# Design review of a minibinder against a Chloroflexales octanoyltransferase

Target, an octanoyltransferase from Chloroflexales: MRTLTVHYLGQIAYTAAWDIQRQLAAERSRGQIGDTLLLLEHPPTITLGNKARPDHVLASPAELAARGVAVVQSDRGGEVTYHAPGQLVAYPIFKLSQHGSDVGRYVRGLEESVIRVLAGYGLVGERVAGLTGVWVRNGAAKICAIGVKLSASGVTTHGLALNVDPDLSGFDLIVPCGITDRSVTSLAFELGQAPALAEVAERLIAQIGEVFALEPRVEALAM

Starting binder: MTKKEYVLEAFKEAAENGEEANIDYDPDKDPESLKFSEEEWEALKELVKDDDLDDKLSILVNI

Here is the predicted structure of the unmutated complex.
Amino acid sequence: MRTLTVHYLGQIAYTAAWDIQRQLAAERSRGQIGDTLLLLEHPPTITLGNKARPDHVLASPAELAARGVAVVQSDRGGEVTYHAPGQLVAYPIFKLSQHGSDVGRYVRGLEESVIRVLAGYGLVGERVAGLTGVWVRNGAAKICAIGVKLSASGVTTHGLALNVDPDLSGFDLIVPCGITDRSVTSLAFELGQAPALAEVAERLIAQIGEVFALEPRVEALAM
Amino acid sequence: MTKKEYVLEAFKEAAENGEEANIDYDPDKDPESLKFSEEEWEALKELVKDDDLDDKLSILVNI
Repeated sequence: MRTLTVHYLGQIAYTAAWDIQRQLAAERSRGQIGDTLLLLEHPPTITLGNKARPDHVLASPAELAARGVAVVQSDRGGEVTYHAPGQLVAYPIFKLSQHGSDVGRYVRGLEESVIRVLAGYGLVGERVAGLTGVWVRNGAAKICAIGVKLSASGVTTHGLALNVDPDLSGFDLIVPCGITDRSVTSLAFELGQAPALAEVAERLIAQIGEVFALEPRVEALAM
Repeated sequence: MTKKEYVLEAFKEAAENGEEANIDYDPDKDPESLKFSEEEWEALKELVKDDDLDDKLSILVNI
């Protein structure tokens, strides 16, 4: 079974992690490294994907600055999302030719990995057709955002963000409140207390390993 | 034209012109799995020898 190299990056700025992803993706494309998984948290950051609309950011530039929230135009798929401490971010740097060369299957594999983590906590994670990410309570609340990019050489970047215990009020800065039957949630909210982020990370690594048939190996990132 | 054929043609044209191509794929809406052969990946890899160009030609997955 092929190795999955896992790096814990701690809390790291979105743009710094993005630079690391681009470097690793280039190395993966050249066959210089194997499949790699980055695990991290971001400081409070709004990111804008390729489908983001200007009116998806509800807060003014002044309000964002006062709250210390960075805004970054990203090259991932999707719309606007929010990152903050307590959200477990996972960025797989995979060569898709080793995973059936199927873009849809890759995304379904990310969803399945998160669904299996949720099941280990007694939660029923769901896919909702036409909506991104992983949901709970029969599609009422999003617990994990997914947005990815696949390069022409078949290497993935970006990935998923699983809400463990972030301050969910930050999501009020980006999503219109007009859709009252769908919300954002976290493991802390659904379980009544937060599991340790490190514990959730270990479970996610294990489930990604099972779903993608990889053997995880935690290593220090060489800078 | 299938989604795959569209992607391959768009990447080839953008690479020849030194342009970006960012193609949306939605596995819920697109009728065919977007799956590439080893030969197709090798052709794309040869097309995008420059890492900058490889990053500019992409398939973006989300709704």

All structures and binding outcomes here are computed predictions, untested by experiment.

Round 1. The binder swaps S33H/I59D were predicted to impair binding severely. In the starting binder, loop residue S33 hydrogen-bonded to target D102, while I59, on the second strand, lay against target V103 and L150 and paired its backbone with L150. The variant could not be placed reliably on the target. Putting a carboxylate against that hydrophobic patch was a plausible cause, although the two swaps were not separated. The starting binder remained the parent sequence.

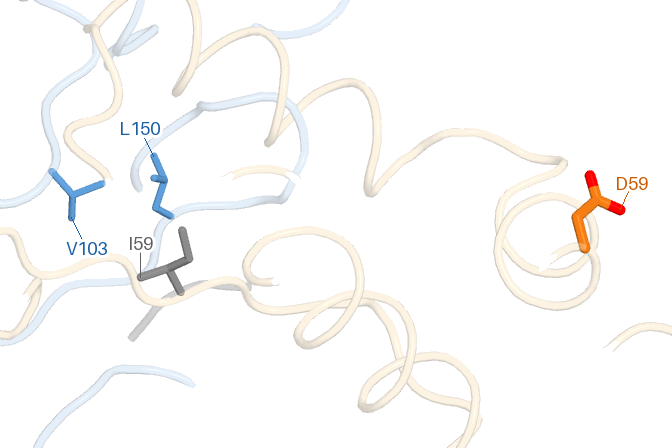
I59D overlaid on the earlier pose beside target V103 and L150, with the old side chain in gray, the new one in orange and target residues in blue. Throughout, dashed lines are the polar contacts of just the one model drawn; the discussion ignores those that don't recur across predictions.

Round 2. With L60D, predicted affinity was lower. On the binder's second strand, L60 had rested against target N50, R76 and K149, whereas aspartate made only a hydrogen bond to N50. An acid might seem suited to two basic neighbors, but no salt bridge appeared. Arginine and lysine also have long hydrocarbon stems, which leucine probably covered better. The swap was dropped.

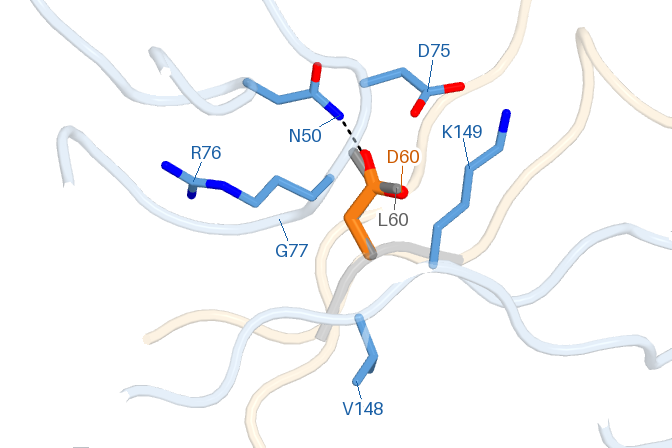
L60D among target N50, D75, R76 and K149.

Round 3. F36D/D51F came out far behind in the prediction. Both binder residues sat in loops: F36 shared a backbone hydrogen bond with target S101, and D51 formed a salt bridge with target R30. No dependable bound arrangement emerged for the variant. Phenylalanine could not supply that salt bridge, and aspartate at 36 may have altered the loop's shape, but neither swap could be blamed individually. Neither was kept.

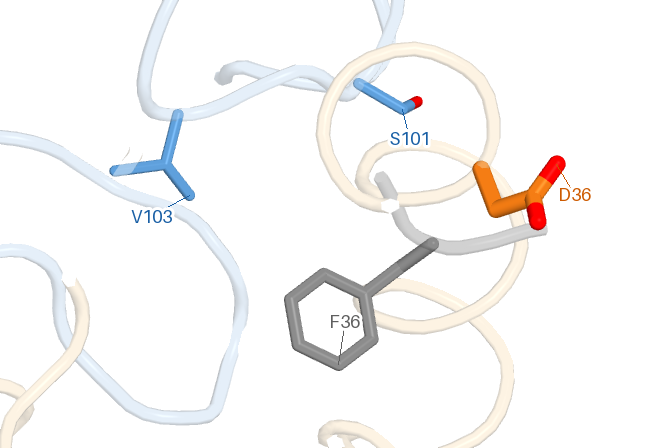
F36D superimposed on the earlier pose, with target S101 and V103.

Round 4. V61M left predicted affinity about the same. On the second strand, binder V61 touched target V107 and V148 and paired its backbone with V148. Methionine preserved all of this and also reached target V103, while binder P27 picked up target G104. The patch evidently had room for a longer nonpolar side chain, though the added contacts brought no clear benefit. The parent sequence kept valine.

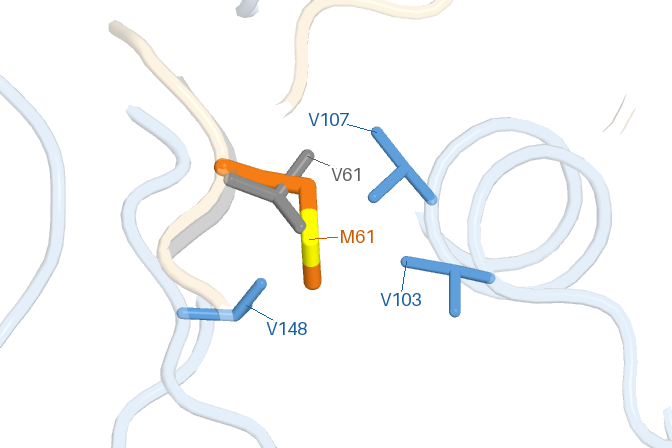
V61M beside target V103, V107 and V148.

Round 5. W41S was predicted to improve binding. From the binder's second helix, W41 had contacted target S97, S101, S153 and G154 and hydrogen-bonded to S101. Serine only grazed S101. Elsewhere, binder I63 gained contact with target G78, and binder L44 lost contact with target A152. The contacts alone did not explain the gain; perhaps the bulky indole had crowded these target loops and kept the binder from settling. W41S entered the parent sequence.

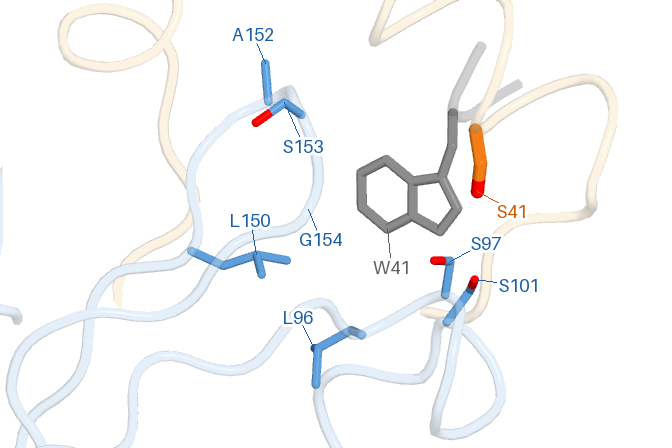
W41S with target S97, S101, A152, S153 and G154.

Round 6. Predicted affinity was much lower with K35S/I59Y. Binder loop position 35 touched target D102 both before and after. At 59, tyrosine retained the contact with target V103 and the backbone bond to L150, and also leaned on L150. Binder P27 gained target V107, while binder S33 lost its hydrogen bond to the backbone of target G104. These modest changes did not account for so large a drop. The aromatic ring may have fitted poorly where isoleucine had sat, but K35S could also have contributed. Both were discarded.

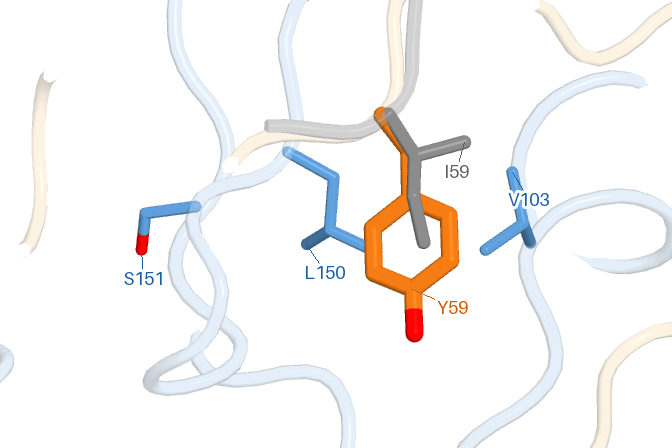
I59Y next to target V103, L150 and S151.

Round 7. I63S came out level with the parent sequence in the prediction. The binder's terminal isoleucine had lain against target R76, G78, I146 and G147. Serine instead touched target V107, hydrogen-bonded to E111 and made a backbone bond with G133, while binder N62 lost contact with target K51. The tail seemed able to exchange one set of partners for another at little cost. The swap was not adopted.

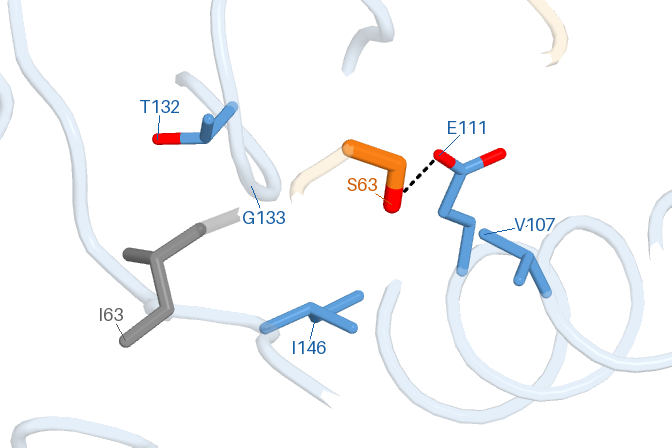
I63S with the old binder overlaid on the new pose, near target V107, E111, G133 and I146.

Round 8. Y25S was predicted to impair binding. The binder's loop tyrosine had covered target V103 and G104, at the start of a helix, and serine scarcely reached V103. Nearby, binder P27 shifted its contact from target R108 to G104. Glycine leaves a helix surface exposed, and a broad ring probably covered this spot in a way that a small polar group could not. Y25 stayed.

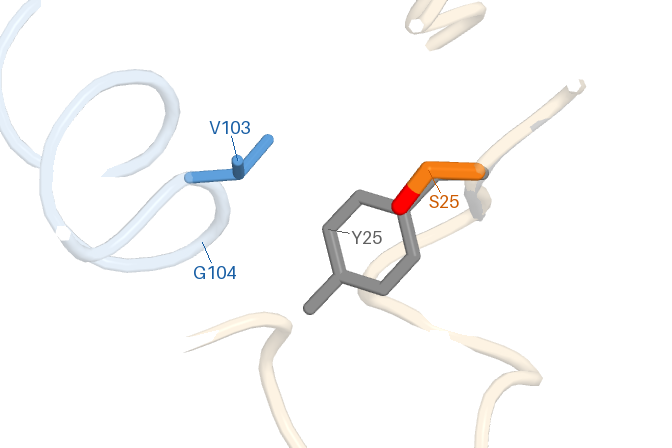
Y25S beside target V103 and G104.

Round 9. D24E/I63S made no appreciable difference to predicted binding. On the binder's first strand, glutamate kept the hydrogen bond that D24 had made to target N50 and added contact with K51. Serine at 63 again gave up target R76, G78, I146 and G147, this time for a hydrogen bond to R108, and binder D28 no longer rested against target G130. That the same serine found different partners than in round 7 suggested a loosely held terminus. The parent sequence was unchanged.

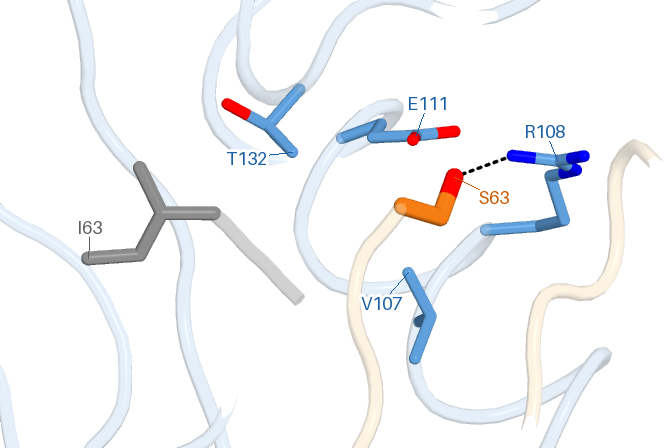
I63S with the old binder superimposed on the new pose, among target V107, R108, E111 and T132.

Round 10. K45E/N62G came out ahead in the prediction. On the binder's second helix, K45 had placed a positive charge close to target K95; glutamate formed a salt bridge with it and also touched target S153. In the tail, N62 had contacted target K51 and G78 and bonded through its backbone to T132, whereas glycine made a backbone hydrogen bond to K51. Binder I63 left target G78, gaining contact with L131 and a backbone bond with E79. Turning repulsion into attraction was an appealing explanation, but glycine's flexibility may also have helped the tail, and neither swap was tested alone. Both joined W41S in the parent sequence.

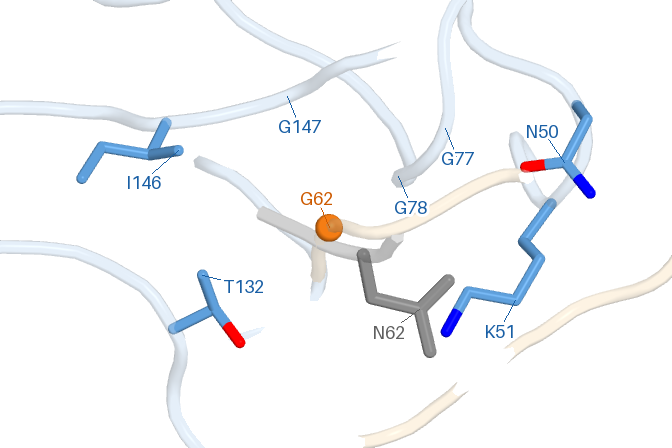
N62G among target N50, K51, G78 and T132.

Round 11. With D54N, predicted affinity was essentially unchanged. Binder D54, in the loop before the second strand, hydrogen-bonded to target S151 and S153 and to the backbone of A152 and S153. Asparagine reproduced these bonds, although it no longer nestled against S153. The site therefore appeared to depend more on a compact hydrogen-bonding group than on negative charge. D54 was retained.

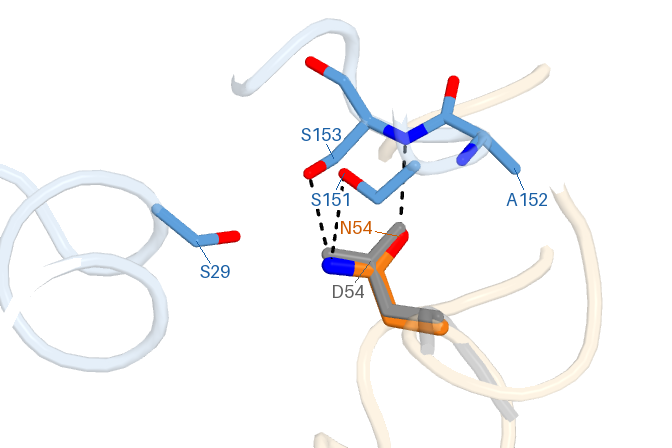
D54N with target S29, S151, A152 and S153.

Round 12. D51E was predicted to bind about as well as the parent sequence. By this stage, binder loop residue D51 had no consistent target partner. The longer glutamate reached target R30, lying against it and forming a salt bridge. Competition from water and the cost of ordering a flexible side chain may have offset the attraction. The swap was not carried forward.

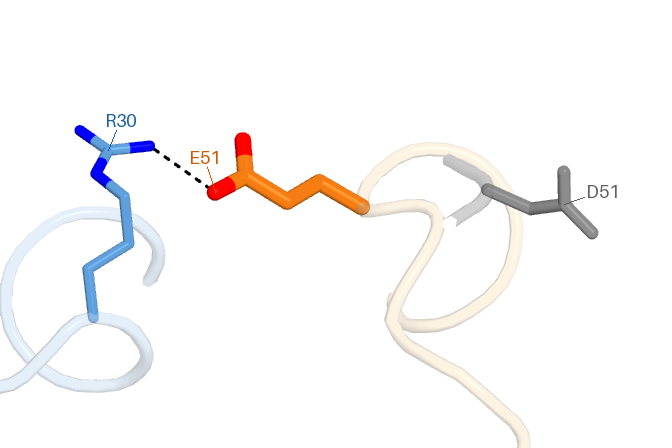
D51E and target R30, with the old binder overlaid on the new pose.

Round 13. L57A/V61T lowered predicted affinity sharply. Both positions on the binder's second strand kept their backbone bonds, to target A152 and V148 respectively. However, alanine lost leucine's side-chain contact with A152, and threonine still touched V148 but no longer target V107. In the tail, binder G62 lost its bond to target K51, and binder I63 left target L131 while gaining a backbone bond with I146. Strand pairing seemed insufficient without the nonpolar contacts alongside it, though each swap's share was unknown. Both were dropped.

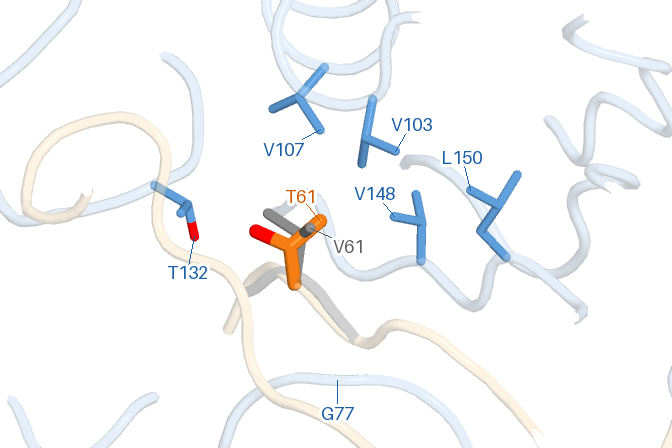
V61T among target V103, V107, V148 and L150.

Round 14. I63N had little effect on predicted binding. Like the isoleucine it replaced, the binder's terminal asparagine made a backbone bond with target E79 and touched L131 and T132. Together with the serine variants, this suggested that the terminus did not need a hydrophobic side chain. The parent sequence kept I63.

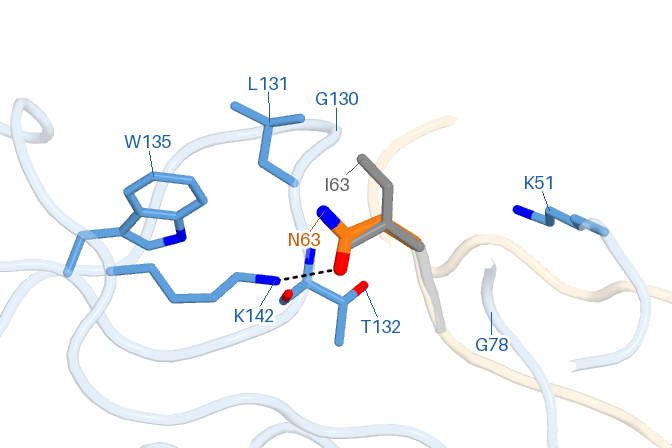
I63N near target K51, G78, L131 and T132.

Round 15. L57R came out behind in the prediction. Arginine preserved the binder strand's backbone bond with target A152 but lost leucine's close fit against that residue. Binder D54 also lost hydrogen bonds to target S151 and the A152 backbone, and binder S33 lost its bond to the backbone of target G104. A long, charged side chain probably suited alanine's small nonpolar surface poorly and unsettled the neighboring loop. As in round 13, the result pointed to a role for leucine's contact with A152, and L57 stayed.

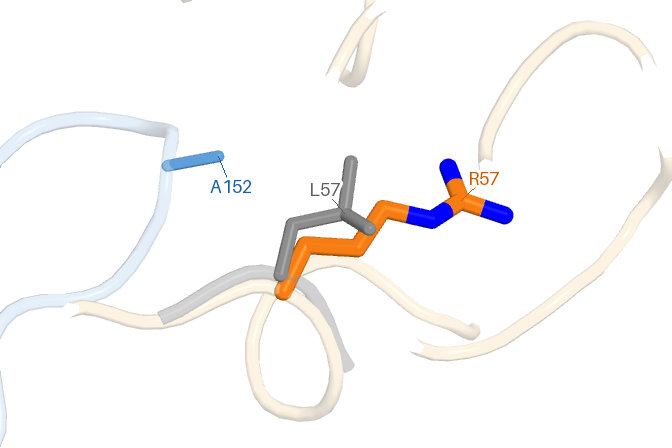
L57R beside target A152.

Round 16. D28A/F36G was predicted to impair binding greatly. Binder loop residue D28 had formed a salt bridge with target R108, touched A129 and G130, and hydrogen-bonded to the G130 backbone. Binder F36 had supplied the backbone bond to target S101. The variant yielded no trustworthy model of the complex. Alanine could not make aspartate's polar interactions, and glycine may have loosened the loop at 36. This echoed round 3, but F36 was replaced alongside another residue both times, so its importance remained an inference. Neither swap was kept.

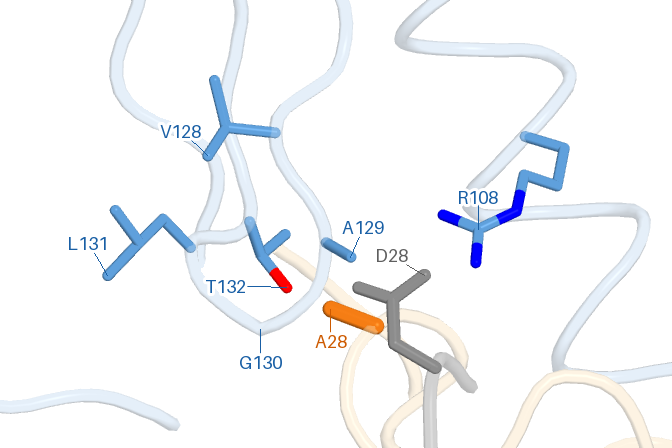
D28A overlaid on the earlier pose, with target R108, A129 and G130.

Round 17. With P27Q/D54W, predicted affinity was far lower. Binder P27 had rested against target R108, and binder D54 had held the hydrogen-bond network with target S151, A152 and S153. The variant's position on the target was too uncertain to assign new contacts. Tryptophan was unlikely to reproduce the bonds made by aspartate or asparagine, and losing proline may have relaxed the loop carrying binder Y25 and D28. Either or both could have caused the drop, and the parent sequence stood.

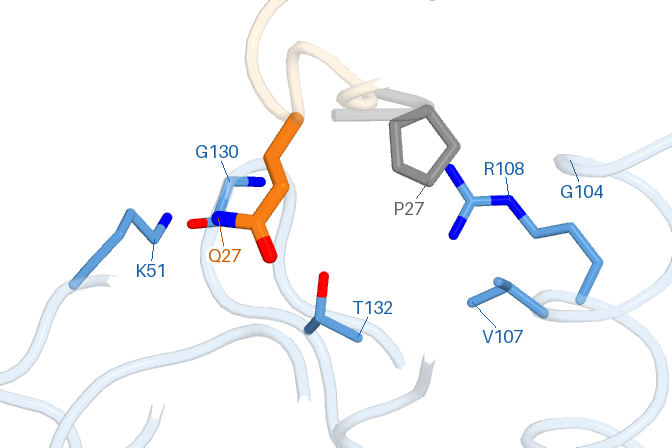
P27Q superimposed on the earlier pose, near target G104, V107, R108 and G130.

The best design overall was the one from round 10, carrying W41S/K45E/N62G. It came out far ahead of the starting binder in the prediction, with a confidently modelled interface.

Final binder: MTKKEYVLEAFKEAAENGEEANIDYDPDKDPESLKFSEEESEALEELVKDDDLDDKLSILVGI

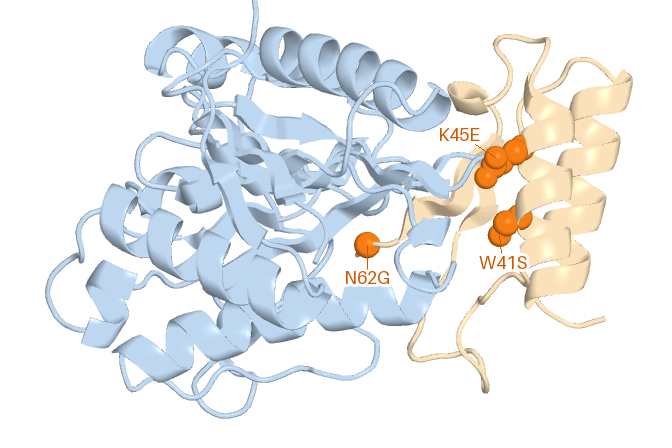
The final complex, with the target in pale blue, the binder in pale orange and the W41S/K45E/N62G positions as orange spheres.

The predictions favored a binder whose second strand paired with target V148, L150 and A152 and carried medium-sized aliphatic side chains: L57 against target A152, I59 against V103 and L150, L60 against N50 and K149, and valine or methionine at 61 against V107 and V148. Arginine at 57 and aspartate at 60 each lowered predicted affinity. Alanine at 57, aspartate or tyrosine at 59 and threonine at 61 also looked worth avoiding, though they appeared only in paired swaps.

Around that strand, the models favored a broad side chain such as tyrosine at binder position 25, over target V103 and G104, and a compact hydrogen-bonding residue, aspartate or asparagine, at 54. Serine was preferred to tryptophan at 41, and an acid at 45 facing target K95 was favored together with glycine at 62. Binder P27, D28, S33 and F36 seemed safest left alone, again on the evidence of paired swaps only. Binder position 63 tolerated small polar residues, while extra contacts from a longer side chain at 51 or 61 brought no clear predicted gain.